Student: The target is a lysozyme inhibitor LprI family protein from Pseudomonas viridiflava: MRKGRKNTADARLNDSYKKLIARAQRQYRSDARLGDEFKAKLKESQRAWLKLRDTNCPLEAFEIEVGQAAYLTTINNCVAGMSLERAAYLDKVLPDI

The starting binder is an antibody Fv: VH: QVQLVESGGGVVKPGGSLRVSCVVSGFDFSDEDMHWVRQAPGKGLEWVSSISDTGKEINYAESVKGRFTISRDNAKNSLYLQMNSLRAEDTAVYYCARIDEVLIFPTPDPPWGQGTLVTVSS VL: QAVVTQPPSVSGAPGQRVIISCTGSGSNSGLPDSVHWYQQLPGTAPKLLIYGNYNQHSGVPDRFSGSKSGTSASLAITGLQAEDEADYYCQSFDEDGAAVFGGGTKLTVL

Predicted starting complex, target first:
């Protein structure tokens, strides 16, 4: 079971998301409307990505009976991997220059 | 640690008004869409209202529309529900909750408070 | 508005497996892409069990798992234990973003 790895990846993703909001607030501090629009688009993008993760990971466990240990292990590994990739992507959006 | 603490419940007569509040700590309240959910004694959960993180998007259940007003004060980490023209069927425990369609910030702490009881009785 | 239906009760003996269903109806879309599950023990506030169809919330035992197929979502409880006796709610959203709760399922452990 990779539940601890999934939880760590979720925390990393949440941290990357919050740091991106902070970068956007700094970048657009002179125009609050632009900062608000960026945050709204980021929230929409993050919700779409979470839907992708939550529909993709069951596909990887398609042939495994729900409730078996292998089902949960497959799901948790998929969620962890996708969440770390998303966090890395978010870290690169609006880089400090 | 995350806490959601509801207050302001009590006994009120039909047609009366009451305001319930929820004070939040342990997470960035200004990043969260917030919800009120109620549960009448011995009954199931019923969604009441929602308000977006900025306060710009507000939704109500049809059963409360026009009588209840949701609001938030992000500086005080507080969520409010003003309930007017109360009816017997509004008797319930009222919960402050994070129940977004997609949980952007899933946390280990409970997304629900303990609730505050509102009793509408003649 | 979407309607979400759960069986009013299910039961099982200790060690057995039970499935609680959650079915969308009323609108042509059925259940949305994301379904949450809550456990409510007697006299307590609801507790998040599963989010996003299959993600276990922190501290939830592995014997609880979620799945979704088409207009139906399921909560599976394996290795049933006496402390699993509770009310279980699924929750989805309608097309306007309003939350929709199922009517709840009372699980009895025999």
């Amino acid at each position: 079971m990779r539940k601890g790895r999934k939880n760590t990846a979720d925390a990393r993703l949440n941290d990357s998301y919050k740091k991106l909001i902070a970068r956007a607030q700094r970048q657009y501090r002179s125009d609050a409307r632009l900062g608000d629009e960026f945050k709204a688009k980021l929230k929409e993008s993050q919700r779409a990505w979470l839907k992708l993760r939550d529909t993709n990971c069951p596909l990887e466990a398609f042939e495994i009976e729900v409730g078996q240990a292998a089902y949960l292990t497959t799901i948790n590994n998929c969620v962890a991997g996708m969440s770390l990739e998303r966090a890395a992507y978010l870290d690169k959006v609006l880089p400090d220059i | 640690q995350v806490q959601l603490v509801e207050s302001g419940g009590g006994v009120v007569k039909p047609g009366g008004s009451l305001r319930v509040s929820c004070v939040v700590s342990g997470f960035d309240f200004s990043d969260e869409d917030m919800h009120w959910v109620r549960q009448a004694p011995g009954k199931g959960l019923e969604w009441v209202s929602s308000i977006s993180d900025t306060g710009k998007e507000i939704n109500y259940a049809e059963s409360v529309k026009g009588r209840f007003t949701i609001s938030r004060d992000n500086a005080k980490n507080s969520l409010y529900l003003q309930m007017n023209s109360l009816r017997a069927e509004d008797t319930a425990v009222y919960y402050c909750a994070r129940i977004d369609e997609v949980l952007i910030f899933p946390t280990p702490d409970p997304p629900w408070g303990q609730g505050t009881l509102v009793t509408v009785s003649s | 508005q979407a309607v979400v239906t759960q069986p009013p009760s299910v039961s099982g003996a200790p060690g057995q497996r039970v499935i609680i269903s959650c079915t969308g109806s009323g609108s042509n879309s059925g259940l949305p892409d994301s379904v949450h599950w809550y456990q409510q023990l007697p006299g307590t506030a609801p507790k998040l069990l599963i989010y996003g169809n299959y993600n276990q919330h922190s501290g939830v035992p592995d014997r609880f798992s979620g799945s979704k197929s088409g207009t139906s979502a399921s909560l599976a409880i394996t290795g049933l234990q006496a402390e699993d006796e509770a009310d279980y709610y699924c929750q989805s959203f309608d097309e306007d973003g309003a939350a929709v709760f199922g009517g709840g399922t009372k699980l009895t452990v025999l």

How does it sit?

Tutor: Every structure and outcome here is computed, with nothing measured in a lab. HC and LC mark the binder's heavy and light chains, each numbered sequentially; residues without a chain label are the target's.

The site is mostly helical. HC Asp31, HC Asp33, HC Asp53 and HC Asp100 form salt bridges with a basic patch of Lys39, Lys43 and Arg47, while CDR-H3 lies against residues including Tyr17 and Leu50. LC Tyr54 rests on Asp54, Pro58 and Ile75, and the LC framework reaches Lys3, Asp10 and Val66.

Student: What happens with HC F105I and LC P32D?

Tutor: Together they are predicted to stabilize the complex, making this candidate the running best. In CDR-H3, HC Phe105 lies against Asn14, Tyr17 and Lys18, whereas isoleucine has no lasting contact. Neither residue at LC 32, in CDR-L1, has one either. The binder shifts, bringing HC Val102 onto Tyr17 and Gln46. Removing the ring may let the loop settle differently, but neither change can be credited alone.

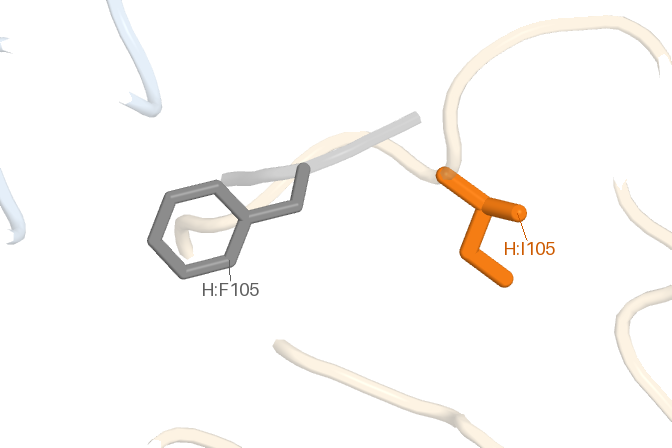
HC F105I, with the old binder overlaid on the new pose, the old side chain gray and the new orange; target residues, otherwise blue, are too distant to appear. Throughout, dashed lines are the polar contacts of just the one model drawn; the text follows the consensus of the predictions, so the two can differ.

Student: And adding LC G97Y?

Tutor: It is predicted to stabilize the complex and is carried forward. Glycine at this CDR-L3 position makes no steady contact, while tyrosine leans on Arg47, probably offering a broad face to the arginine.

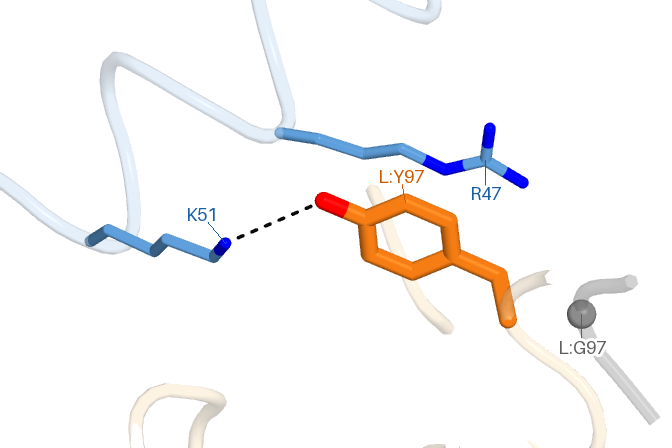
LC G97Y beside target Arg47 and Lys51.

Student: What about HC V102T?

Tutor: This change is predicted to destabilize the complex, so valine stays. Valine meets Tyr17, Gln46 and Arg47; threonine trades Tyr17 for Lys43. A hydroxyl may suit that aromatic neighbour less than a methyl does.

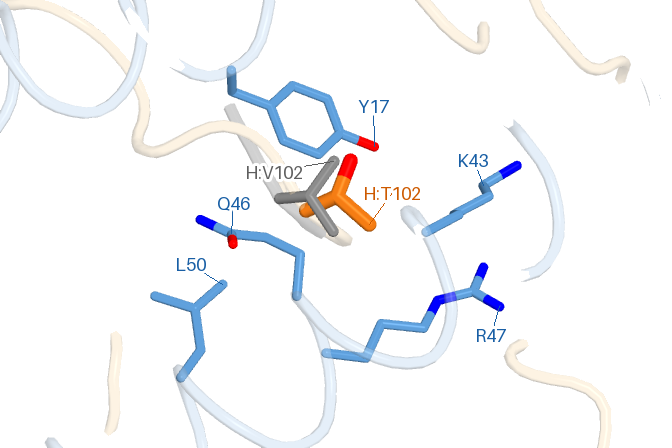
HC V102T among target Tyr17, Lys43, Gln46 and Arg47.

Student: How do HC I104W and LC D32M fare?

Tutor: The pair is predicted to destabilize the complex and is dropped. Tryptophan keeps isoleucine's backbone hydrogen bond to Asn14 but loses its packing against Asp10, and methionine loses aspartate's faint touch on Lys51. The indole may be too bulky, though the two effects cannot be separated.

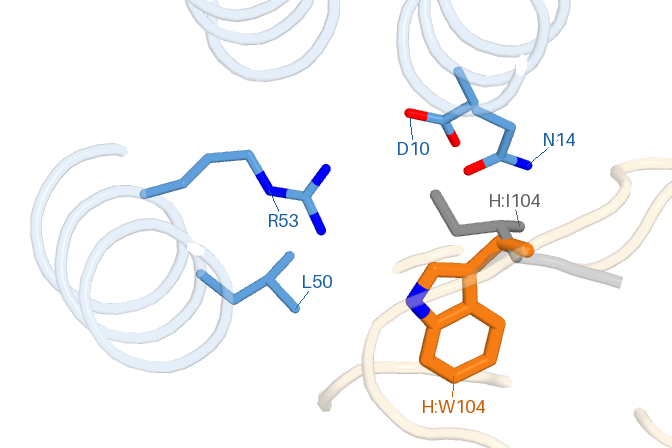
HC I104W near target Asp10, Asn14, Leu50 and Arg53.

Student: And HC D33E with HC L103Y?

Tutor: They are predicted to destabilize the complex relative to the running best. In CDR-H1, glutamate loses aspartate's salt bridge to Lys43. In CDR-H3, leucine spans Asn14, Tyr17 and Lys18, but tyrosine retains only Tyr17. Either loss could matter.

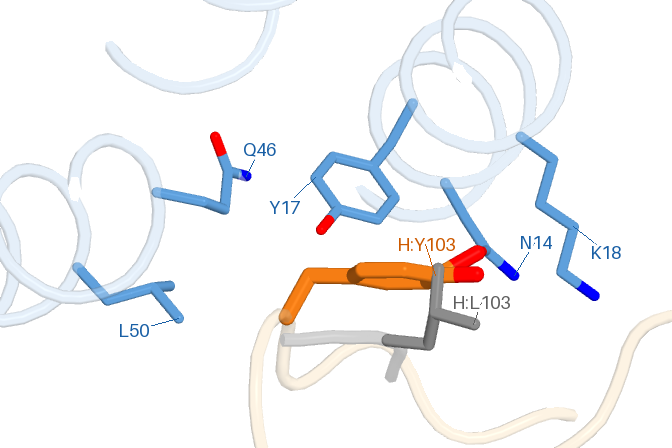
HC L103Y with target Asn14, Tyr17 and Lys18.

Student: What does HC D33E do alone?

Tutor: It too is predicted to destabilize the complex. Here its bridge to Lys43 survives, but the one from HC Glu57 goes. The extra methylene may disturb how the acids share that lysine.

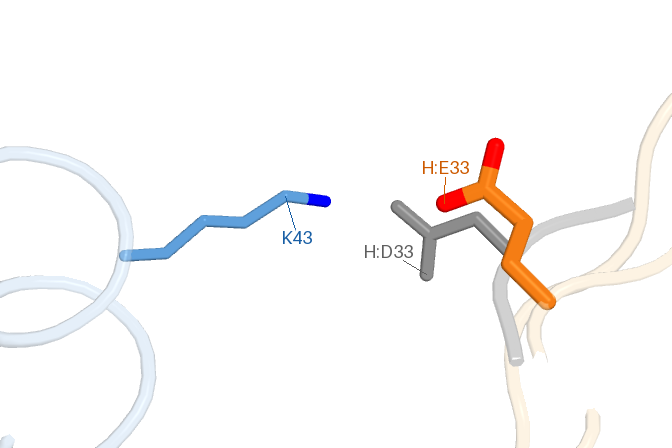
HC D33E beside target Lys43.

Student: What about HC L103V?

Tutor: Valine is predicted to destabilize the complex. Leucine's contacts with Asn14, Tyr17 and Lys18 vanish, as do nearby salt bridges to Lys43 and Arg47. Valine is hydrophobic too, but apparently lacks the reach.

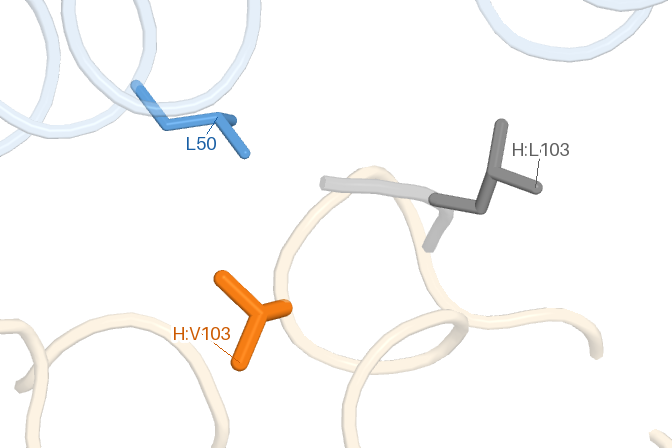
HC L103V near target Leu50, with the old binder overlaid on the new pose.

Student: And HC E101D?

Tutor: Predicted to stabilize the complex, this change joins the running best. Both acids bridge from CDR-H3 to Arg47, and the gains lie elsewhere: LC Tyr51 bonds to Lys6, LC Asn53 bonds to the Asp54 backbone, and LC Tyr54 meets Cys57. A shorter link may seat the light chain better.

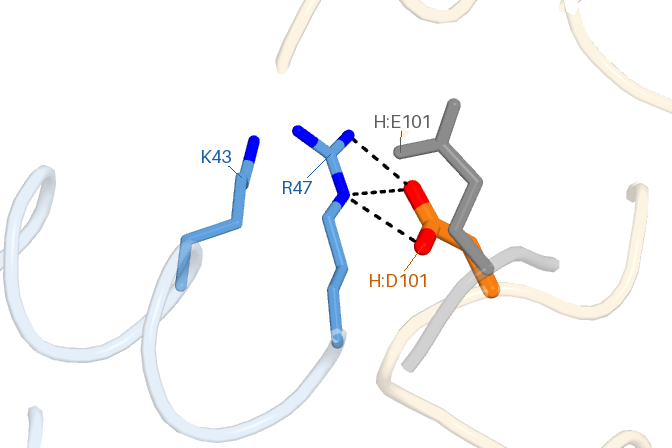
HC E101D with target Lys43 and Arg47.

Student: What follows from LC Y54T?

Tutor: It is predicted to destabilize the complex greatly. This CDR-L2 tyrosine hydrogen-bonds to the backbone of Arg53 and Asp54 and covers Asp54, Cys57, Pro58 and Ile75. Threonine merely grazes Lys6, and the binder moves, suggesting that the ring is an anchor.

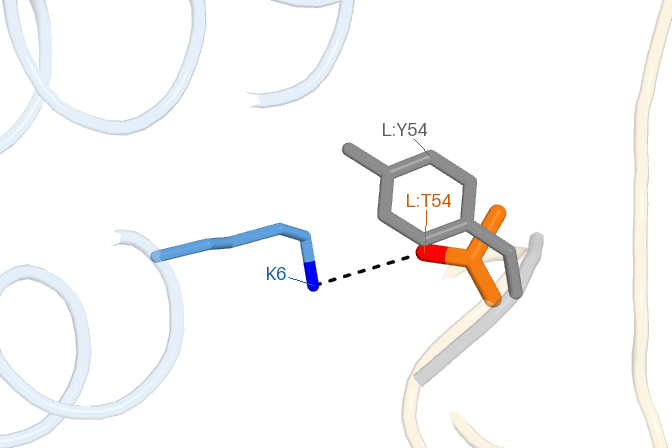
LC Y54T near target Lys6, with the old binder overlaid on the new pose.

Student: How about HC L103I with LC N55T?

Tutor: This combination is predicted to strongly destabilize the complex. Isoleucine keeps leucine's partners. In CDR-L2, asparagine brushes Lys6, Arg53, Asp54 and Val79, whereas threonine settles against Lys6. Light-chain hydrogen bonds to Lys51 and Asp54 go, but new salt bridges form, so the contacts do not readily explain so large an effect.

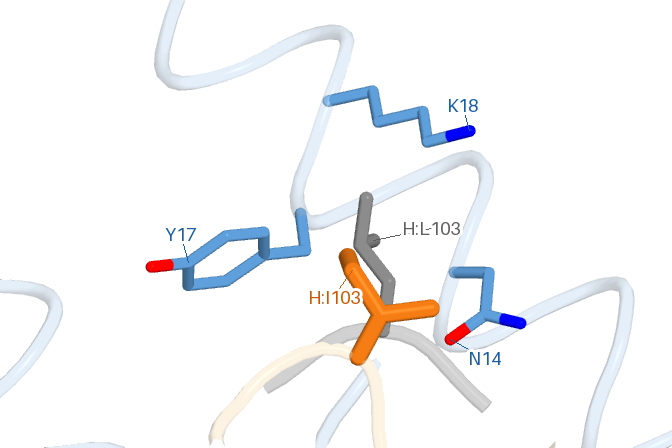
HC L103I against target Asn14, Tyr17 and Lys18.

Student: And HC E57D?

Tutor: Predicted stability is essentially unchanged, and the running best keeps glutamate. The shorter acid loses the salt bridge from CDR-H2 to Lys43, which suggests that this bridge is dispensable and cannot by itself explain the HC D33E result.

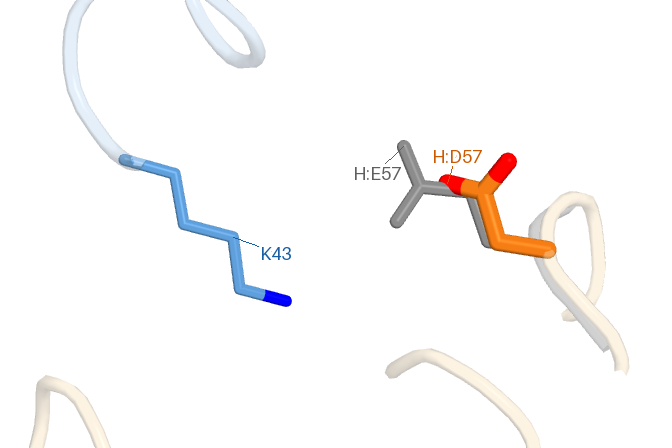
HC E57D beside target Lys43.

Student: What does LC Y51N do?

Tutor: It is predicted to destabilize the complex severely. The framework tyrosine hydrogen-bonds to Lys6 and Asp10; asparagine holds neither, and the binder repositions. Its amide can form such bonds but probably falls short of these partners.

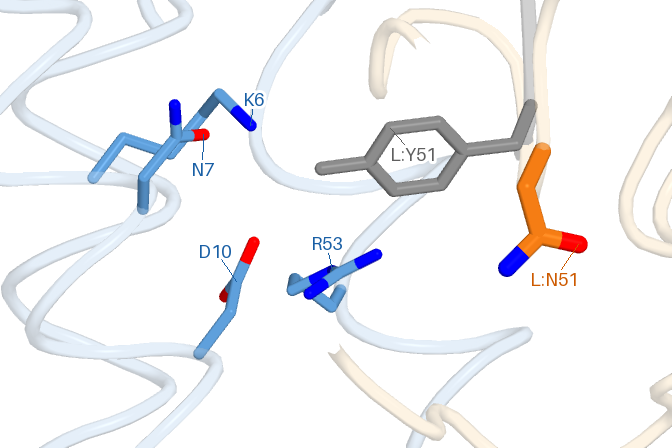
LC Y51N with target Lys6, Asn7, Asp10 and Arg53.

Student: What about HC I104S?

Tutor: Serine is predicted to greatly destabilize the complex. It preserves isoleucine's contacts with Asp10 and Asn14 and even adds hydrogen bonds to Asp10 and Arg53, while links elsewhere to Lys18, Lys6 and Asp54 break. The new bonds may not repay the loss of nonpolar bulk.

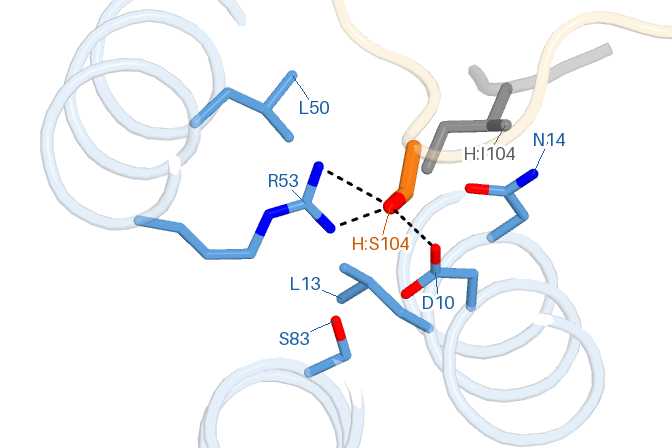
HC I104S among target Asp10, Leu13, Asn14, Leu50 and Arg53.

Student: And HC L103D?

Tutor: An acid here is predicted to destabilize the complex sharply. Aspartate abandons Asn14, Tyr17 and Lys18 for Leu50 and a salt bridge with Arg53, and HC Asp31 lets go of Lys18. The charge pair seems a poor substitute for leucine's packing.

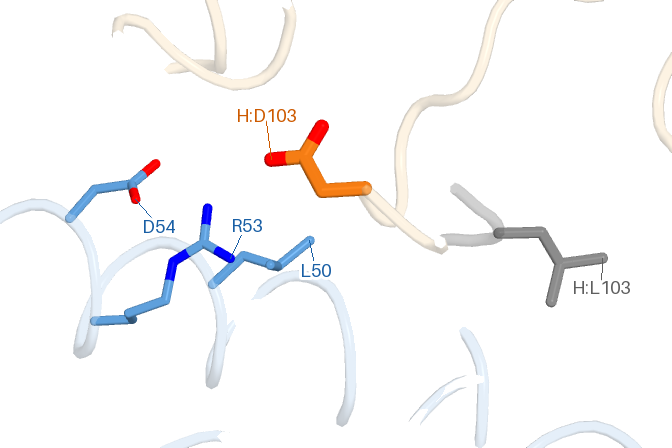
HC L103D near target Leu50, Arg53 and Asp54, with the old binder overlaid on the new pose.

Student: How does LC G52L fare?

Tutor: The change is predicted to strongly destabilize the complex. This CDR-L2 glycine just skims Asp54. Leucine reaches Leu50, but the binder shifts and loses heavy-chain bridges to Lys18 and Lys43. There is probably little room for a large side chain.

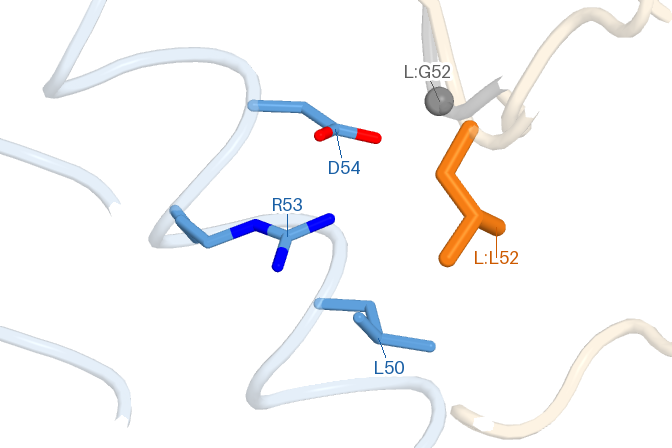
LC G52L beside target Leu50, Arg53 and Asp54.

Student: What about HC I104S with LC Q56H?

Tutor: Together they are predicted to destabilize the complex severely. Serine again bonds to Asp10 and Arg53. In CDR-L2, histidine rests on Leu72, giving up glutamine's hydrogen bonds to Lys3 and Lys6. Since serine alone is already very costly, histidine's share is unclear.

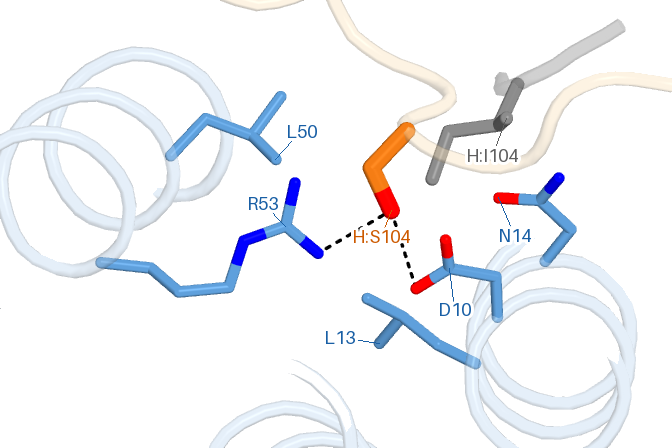
HC I104S with target Asp10, Leu13, Asn14, Leu50 and Arg53.

Student: And HC V102L?

Tutor: Leucine is predicted to destabilize the complex greatly. It keeps valine's current partners, Tyr17, Lys43 and Gln46, and adds Arg47, but HC Asp31 loses Lys18 and HC Glu57 loses Lys43. The added bulk may nudge neighbouring loops away.

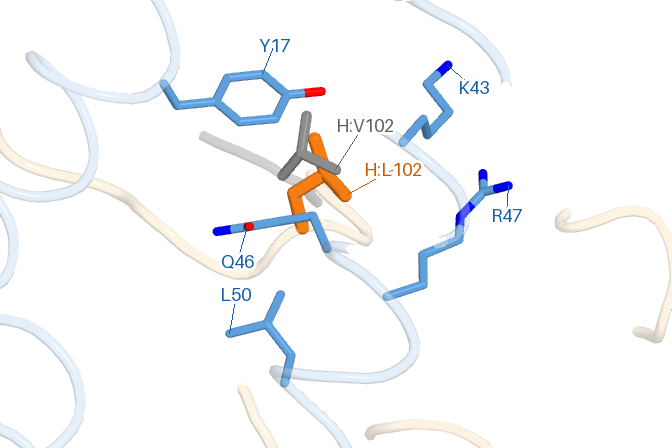
HC V102L among target Tyr17, Lys43, Gln46 and Arg47.

Student: Which candidate is best overall?

Tutor: The one carrying HC E101D, HC F105I, LC P32D and LC G97Y, together predicted to stabilize the complex greatly over the start: VH: QVQLVESGGGVVKPGGSLRVSCVVSGFDFSDEDMHWVRQAPGKGLEWVSSISDTGKEINYAESVKGRFTISRDNAKNSLYLQMNSLRAEDTAVYYCARIDDVLIIPTPDPPWGQGTLVTVSS VL: QAVVTQPPSVSGAPGQRVIISCTGSGSNSGLDDSVHWYQQLPGTAPKLLIYGNYNQHSGVPDRFSGSKSGTSASLAITGLQAEDEADYYCQSFDEDYAAVFGGGTKLTVL

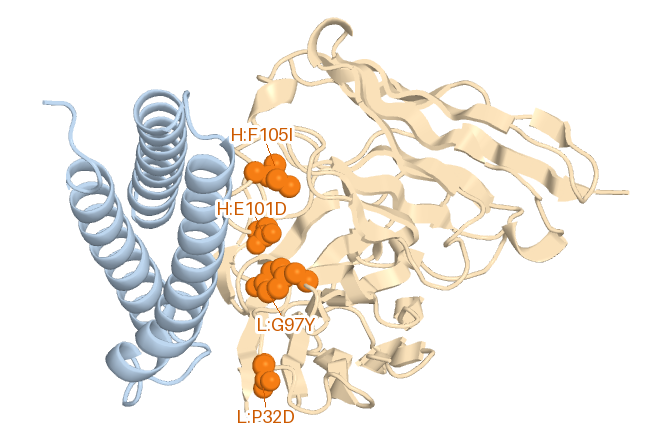
The final complex, with the target pale blue, the binder pale orange and the changed side chains as orange spheres.

Student: So what does this target want from a binder?

Tutor: The predictions favor acids facing its basic residues, with aspartate preferred over glutamate at HC 33 for Lys43 and at HC 101 for Arg47. They favor closely sized aliphatic side chains in CDR-H3: HC Val102 and HC Leu103 around Tyr17, and HC Ile104 by Asp10. HC Ile105 and LC Asp32 are supported only as a pair.

On the light chain, they favor tyrosines: LC Tyr51 for Lys6 and Asp10, LC Tyr54 for the surface around Pro58, and LC Tyr97 for Arg47. They argue against shrinking LC Tyr51 or LC Tyr54, adding bulk at LC Gly52, and resizing HC 102 to 104 or making them polar, even when that offers a new hydrogen bond or salt bridge.